Nanobody variants against a DUF3244 domain-containing protein

The target is a DUF3244 domain-containing protein from Muribaculaceae, and the sequence used here may be just one domain of it.

Target sequence: MKHFLCAIMMIFSLALFAKEKPINVEQSKEQQTIVDRSLGYSPYVTIDDNDVLRVYGEYSDNVTVVVFKNNNMVWSGYPSSTNNQCQEFTVTGLTKGINYTLYLNIDETTYIGNFVK

The site consists mainly of beta strands and adjoining loops, and the binder is a 123-residue nanobody.

Starting binder sequence: DVQLVESGGGLVQPGGSLRLSCAASGRTLSDYTMGWFRQAPGKEREFIGAINWRNGFIMYALSEYGRFTISRDNSKNTLYLQMNSLRPEDTAVYYCAAVRQGSSASESGSYYWGQGTLVTVSS

Predicted starting complex, target first:
């Protein structure tokens, strides 16, 4: 019992090295008219303290990200790695405390969200 | 280096349409995200939309209301902005830009701007 609880606490502690924070994303207004004929799926998106952005859900070959500070593109790219649960983007050039806008394309659908580093 | 030249601006009546072009040279665009921006007199630059050149997928700014359409011609290395139902508040200098994918925009050689083309919407 005590050995089991200690092992759980160590595993839990290791899982906290890079805390993920969700980014609420919505389909763009223009595509919402088009998407009214679709099943209306929105991806689950997070970013962690190491600026790894994760897009959860069904795998796609066509996932890209653009990050804005105000009206300036500050980063764009493709997934840097993929596992069974998500596609990951290692974003660079972000400054703590700054508000960013995320543009996420999955195939032909654009999702937009905001986050603070 | 990438060189960007916008064209197609001019005077147009309210309700009219224009198509802007951004011709790119110097490099293939497959590693770039290209975008349209505008700056009206006395205002901050405003993002309109962008295209990932490799896969052709397009994103539009939150303030975009569907009057503008981005497209491209891969064989001509040319980005387009179709503007419909133009209004006087659309009067601005329109710029294209290219940002290298996987790089921060602050890195040397990763971010390029054209010189702009003026669009005037007035009776």
């Amino acid at each position: 019992m005590k050995h089991f609880l200690c092992a759980i606490m160590m595993i839990f502690s290791l899982a906290l090295f890079a805390k993920e924070k969700p980014i609420n994303v919505e389909q763009s207004k223009e595509q919402q008219t088009i998407v009214d004929r679709s099943l209306g799926y929105s991806p689950y998106v997070t970013i962690d303290d190491n600026d790894v952005l994760r897009v959860y859900g069904e795998y796609s070959d066509n996932v890209t990200v653009v990050v804005f500070k105000n009206n300036n593109m500050v980063w764009s790219g493709y997934p840097s790695s993929t596992n069974n649960q998500c596609q990951e983007f290692t974003v660079t050039g972000l400054t703590k405390g700054i508000n960013y806008t995320l543009y996420l394309n999955i195939d032909e659908t654009t999702y937009i969200g905001n986050f603070v580093k | 280096d990438v060189q960007l030249v916008e064209s197609g601006g001019g005077l147009v009546q309210p309700g009219g349409s224009l198509r802007l072009s951004c011709a790119a040279s110097g490099r293939t665009l497959s590693d770039y995200t290209m975008g349209w921006f505008r700056q009206a007199p006395g205002k901050e630059r405003e993002f309109i939309g962008a295209i990932n050149w490799r896969n052709g997928f397009i994103m539009y700014a939150l303030s975009e209301y569907g009057r503008f359409t981005i497209s491209r011609d891969n064989s001509k290395n040319t980005l387009y902005l179709q503007m419909n139902s133009l209004r006087p508040e659309d009067t601005a200098v329109y710029y294209c830009a290219a940002v290298r994918q996987g790089s921060s925009a602050s890195e040397s050689g990763s971010y390029y701007w054209g010189q702009g083309t003026l669009v005037t919407v007035s009776s």

All structures and binding effects described here are computed, not measured in a laboratory. Numbering is sequential along each chain and follows no antibody scheme.

In the starting model, CDR3 pairs its backbone with target strand residues V74 and S76, CDR1 also reaches S76, and CDR2 spreads from target Y78 across V66 to the D107 and E108 loop. The framework covers target F68, N71, M73 and I112. Each variant is compared with the reference, the best design so far, which at first is the starting binder.

M59L changes a CDR2 methionine that rests against target V66 and Y103. Computed binding stays about level, and M59 is kept. Leucine touches the same residues, which suggests that another aliphatic side chain of similar size can cover this patch. Elsewhere, binder Q101 loses its hydrogen bond to target Y78, while contacts form with target E30, M73 and T92.

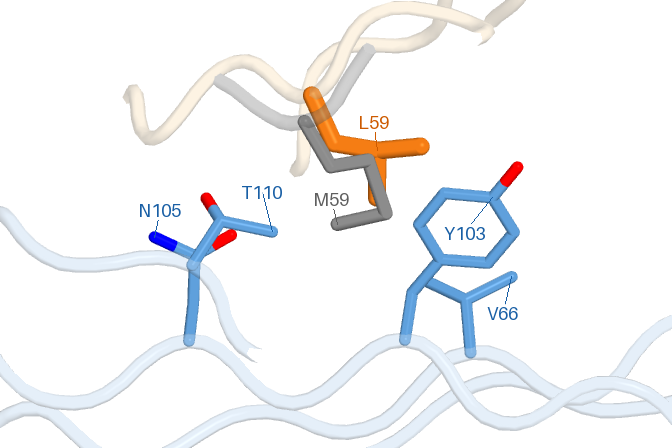
M59L beside target V66, Y103 and N105, with the old side chain in gray, the new one in orange and target residues in blue. These views use one predicted model apiece and draw its polar contacts as dashes; the discussion ignores those that don't recur across predictions.

F57R puts a positive charge in place of the CDR2 ring that lies against target N62, N105, D107 and E108. The change is predicted to be tolerated, and the reference stands. Arginine only grazes N62, D107 and E108, forming no salt bridge with the acidic pair. New contacts elsewhere, including binder F37 with target F68, may offset the lost packing.

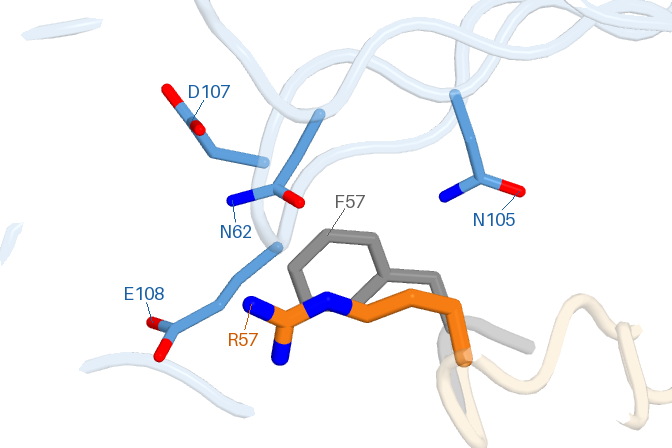
F57R with target N62, N105, D107 and E108.

In CDR1, T33A shortens a threonine that hydrogen-bonds to target S76. Computed binding goes down sharply, so T33 stays. The variant cannot be placed reliably on the target, leaving no new contacts to interpret. Alanine has no hydroxyl, and loss of the bond to S76 is a plausible cause.

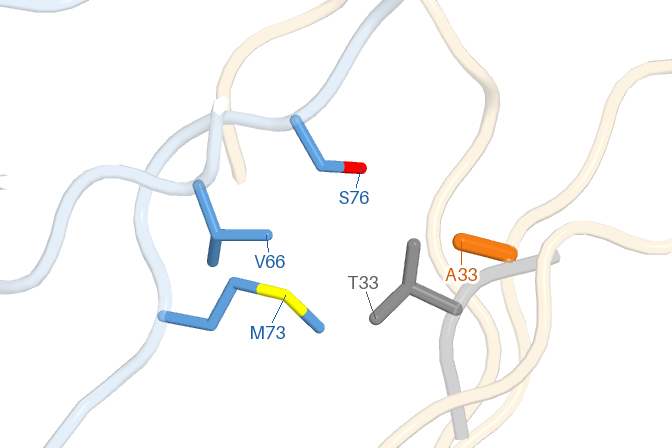
T33A with target V66, M73 and S76.

F57H swaps the phenylalanine next to target N62, N105, D107 and E108 for a smaller, polar ring. Computed binding is essentially unchanged, and F57 remains. Histidine sits against N62 and D107, with hydrogen bonds to N62 and the D107 backbone. These bonds may do little more than repay the cost of shedding water and giving up some ring contact.

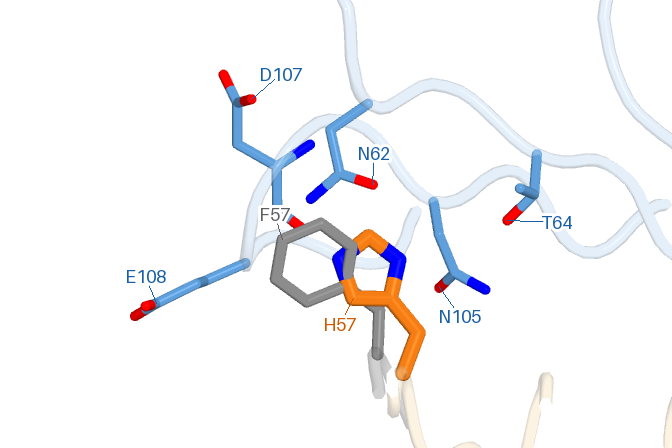
F57H among target N62, T64, N105, D107 and E108.

S104L enlarges a CDR3 serine that has only light contact with target V74, W75, T92 and G93. It is predicted to be tolerated and is not carried forward. Leucine settles against G93, a loop glycine that probably offers too little surface to reward a larger hydrophobic group.

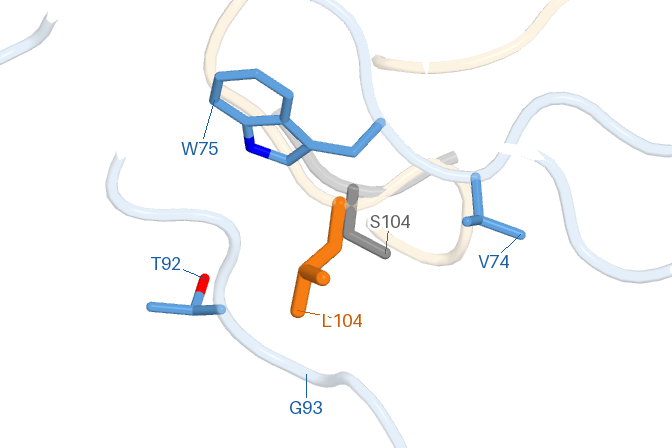
S104L near target V74, W75, T92 and G93.

Next door in CDR3, S103Y replaces a serine that skims target V74, W75 and S76. Computed binding goes up, and this variant becomes the reference. The tyrosine is itself only loosely in touch with target V74, W75 and T92, though binder T33 now fits more closely against target S76. The contacts do not clearly explain the gain, which may come from how the loops sit.

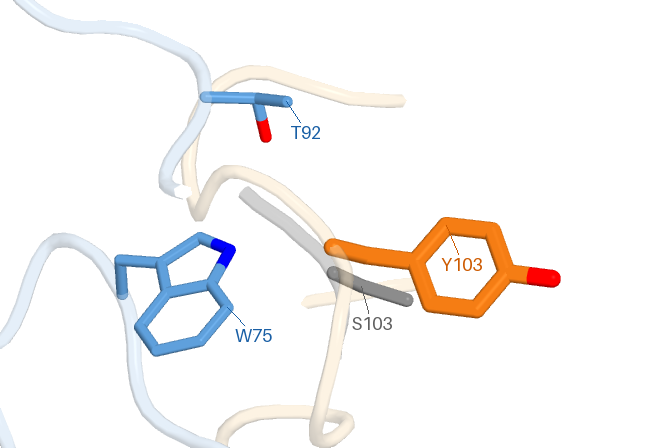
S103Y with target W75 and T92.

A105P changes the CDR3 alanine that both nestles against target V74 and shares a backbone hydrogen bond with it. The change is predicted to be damaging and is dropped. Proline still touches V74, but the hydrogen bond is gone, as is the close fit of binder T33 to target S76. Proline lacks an amide hydrogen and restricts the backbone, so it likely disrupts pairing with the target strand.

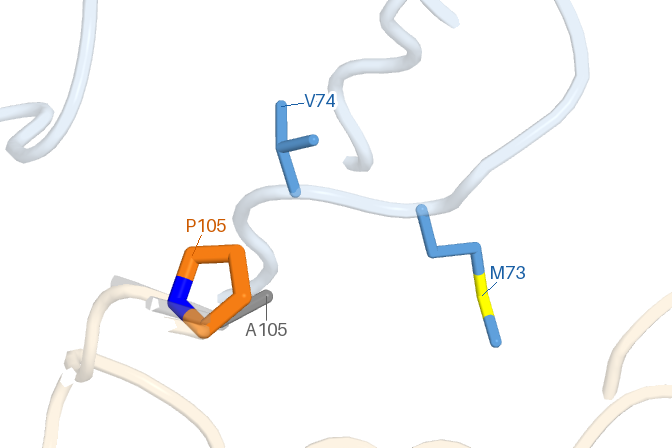
A105P beside target M73 and V74.

S104H replaces a CDR3 serine whose backbone, in the current reference, hydrogen-bonds to target T92. Computed binding holds steady, and S104 is retained. Histidine lies against target V74, T92 and G93 and bonds to the G93 backbone. As with leucine, added contact brings no clear benefit, perhaps because this spot is at the rim of the site.

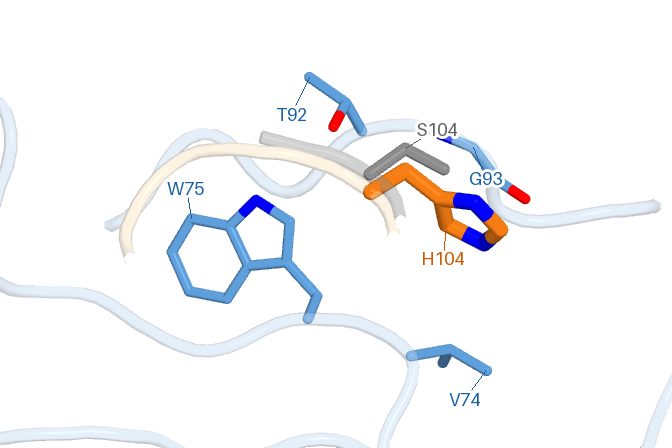
S104H with target V74, W75, T92 and G93.

A105G removes the methyl group that this CDR3 residue presents to target V74 alongside their backbone hydrogen bond. Computed binding goes down, and alanine stays. Glycine keeps the bond but loses the packing, and may also loosen the loop. Taken with the proline result, this suggests that the position needs both the backbone bond and the small nonpolar contact.

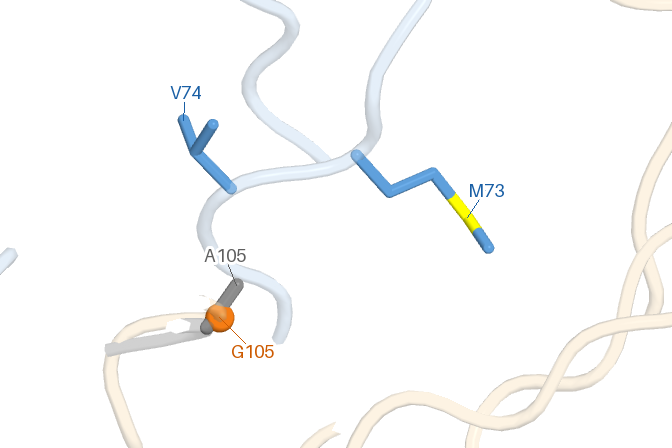
A105G beside target M73 and V74.

In CDR2, I58T changes an isoleucine in marginal contact with target N105 and T110. Computed binding goes up by a large margin, making S103Y/I58T the reference. Residue 58 now hydrogen-bonds to both N105 and T110 through its backbone. The side chain's effect is therefore probably indirect: threonine, still beta-branched but smaller and more polar, may let this stretch settle against the target.

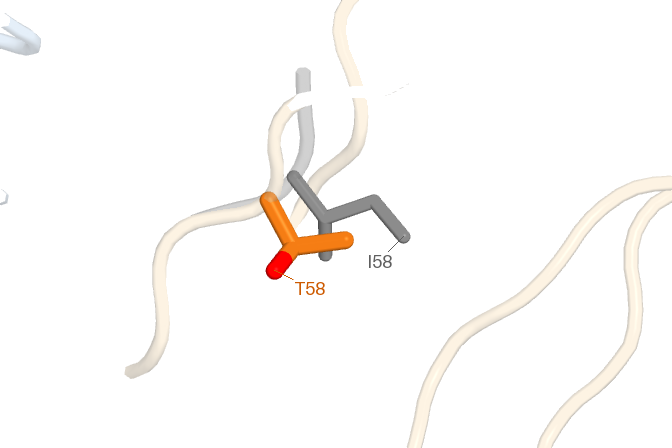
I58T, with no target residue near enough to be drawn.

Q101T shortens a CDR3 glutamine that runs along target S76, G77 and Y78. The change is predicted to be tolerated, leaving the reference as it is. Threonine keeps G77 and Y78 but lets go of S76, so the longer reach of glutamine appears dispensable.

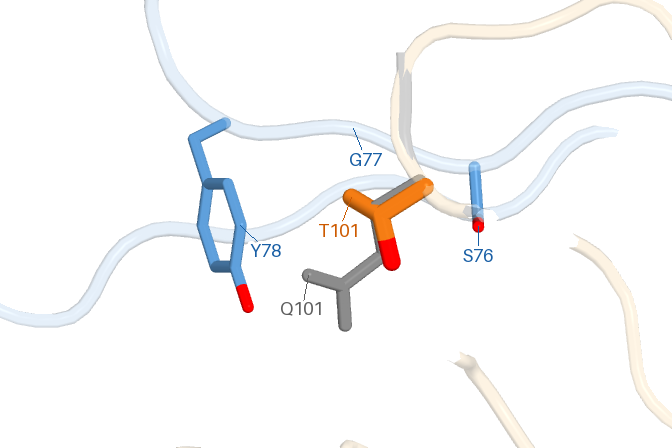
Q101T alongside target S76, G77 and Y78.

E107D trims a CDR3 glutamate that just brushes target T92, while keeping its charge. Computed binding hardly moves, and the glutamate is kept. Aspartate has no consistent contact with the target, which suggests that the original touch contributes little.

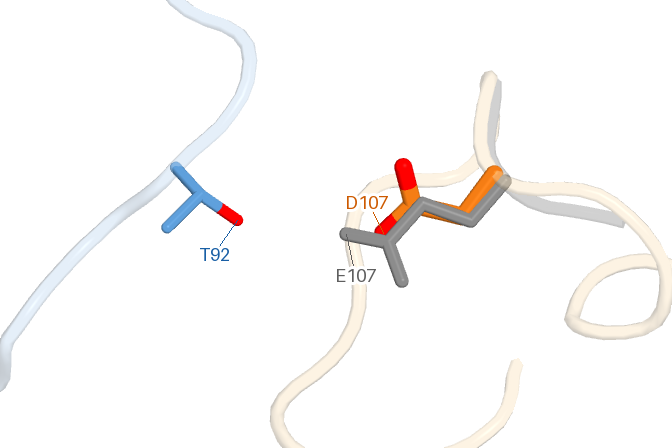
E107D near target T92.

N52V puts a nonpolar side chain in place of the CDR2 asparagine that lies against target Y78 and hydrogen-bonds to it. This is predicted to be strongly damaging, and N52 stays. Valine contacts target T64 instead, and binder T58 loses its backbone bond to target N105. New contacts elsewhere, with target N71, S76 and N105, do not compensate. The asparagine likely both holds Y78 and helps position CDR2.

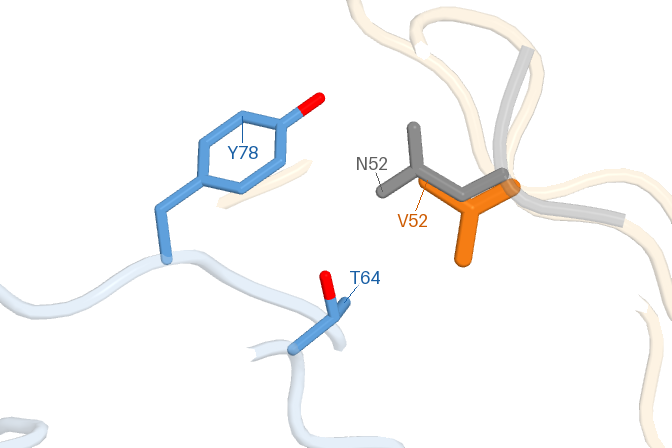
N52V with target T64 and Y78.

V99L lengthens a CDR3 valine that touches target M73. The change is predicted to be advantageous, and the reference becomes S103Y/I58T/V99L. Leucine keeps M73 and also reaches target W75, probably filling this hydrophobic patch more completely. Binder N55 and Y111 gain contact with target N62 and M73 respectively, while the backbone bond from binder R45 to target N71 is lost.

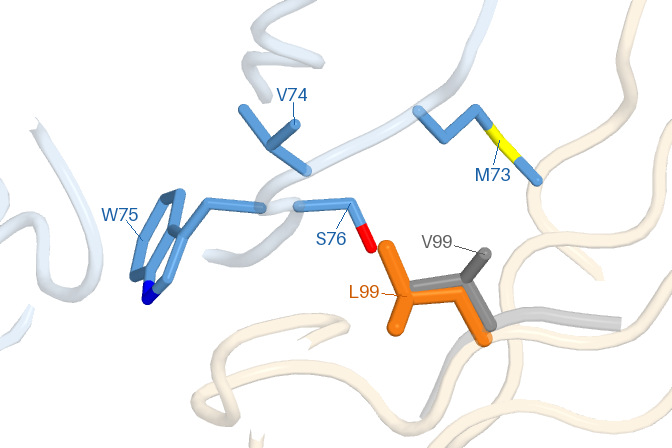
V99L with target M73, V74, W75 and S76.

M59Y introduces an aromatic ring where the CDR2 methionine now meets target V66, Y103 and N105. Computed binding goes down steeply, and the variant is set aside. Tyrosine keeps those partners and even adds a hydrogen bond to target T64, and binder F57 and Y60 gain contacts too. However, binder F47 loses its packing with target Y103, binder N52 its packing with target Y78, and binder N55 its hydrogen bond to target N62. Since leucine is tolerated here in the starting binder, the likely problem is a bulky, rigid ring that displaces its neighbors.

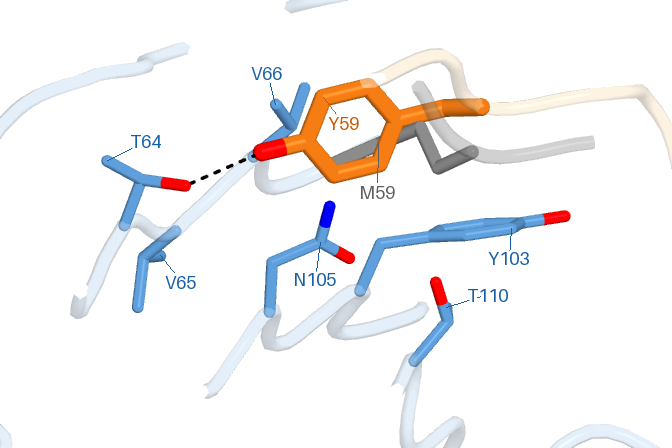
M59Y among target T64, V66, Y103 and N105.

Y103L changes the binder's own tyrosine 103 in CDR3, which lightly touches target V74, W75, S76 and T92. Computed binding is about the same, so the tyrosine remains. Leucine makes similarly faint contact with V74, W75 and T92. Whatever tyrosine offers over serine apparently requires neither its ring nor its hydroxyl.

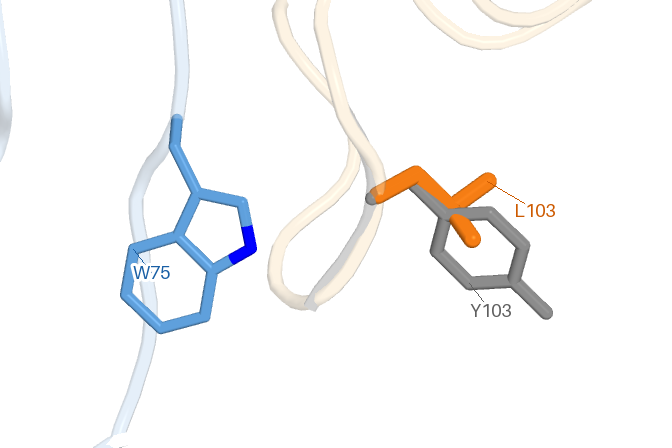
Binder Y103L next to target W75.

F57Y adds a hydroxyl to the CDR2 ring resting on target N62, D107 and E108. It is predicted to be tolerated and is not adopted. Tyrosine keeps the same partners, and its hydroxyl finds no hydrogen bond on the target. Bonds appear from the binder R45 backbone to target N71 and from binder Y111 to target N72, with no clear net effect.

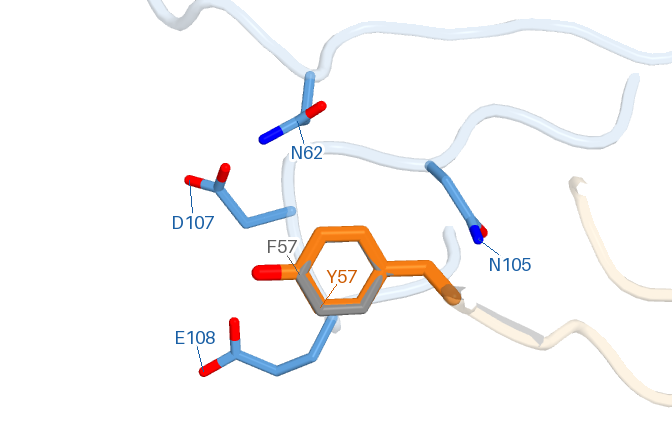
F57Y with target N62, N105, D107 and E108.

The best design of the series is I58T/V99L/S103Y. Its computed binding is far above that of the starting binder, and its interface is modelled with confidence.

Final binder sequence: DVQLVESGGGLVQPGGSLRLSCAASGRTLSDYTMGWFRQAPGKEREFIGAINWRNGFTMYALSEYGRFTISRDNSKNTLYLQMNSLRPEDTAVYYCAALRQGYSASESGSYYWGQGTLVTVSS

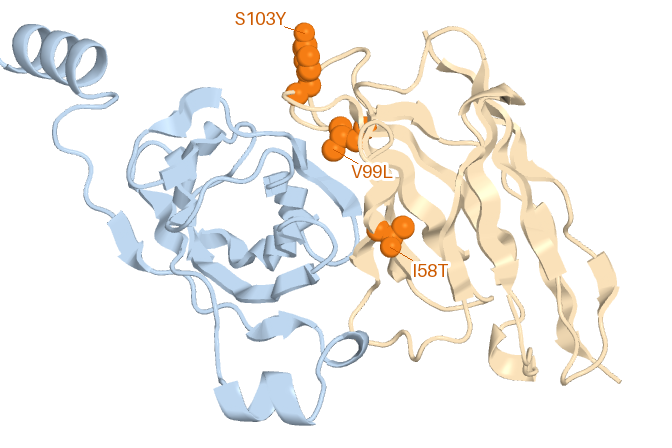
The whole final complex, with the target in pale blue, the binder in pale orange and the side chains of I58T/V99L/S103Y as orange spheres.

For this target, the predictions favor a binder that brings its backbone up to the strands: binder G102 and A105 pair with target S76 and V74, and binder T58 bonds to target N105 and T110. Alanine is preferred to proline or glycine at binder 105, and threonine is much preferred to isoleucine at 58. Small polar side chains appear to anchor the interface, with binder T33 bonding to target S76 and binder N52 to target Y78.

Hydrophobic contacts are favored when their size fits. Leucine at binder 99 spans target M73 and W75, and methionine or leucine at binder 59 covers target V66 and Y103. Framework F37, F47 and L62 add packing, though no variant tests them. At binder 103, tyrosine does better than serine, and leucine serves about as well as tyrosine. Binder 57, 101, 104 and 107 accept the changes tried with little predicted effect. The predictions argue against removing the polar groups at binder 33 and 52, giving up either the backbone bond or the methyl at 105, and crowding 59 with a ring as large as tyrosine.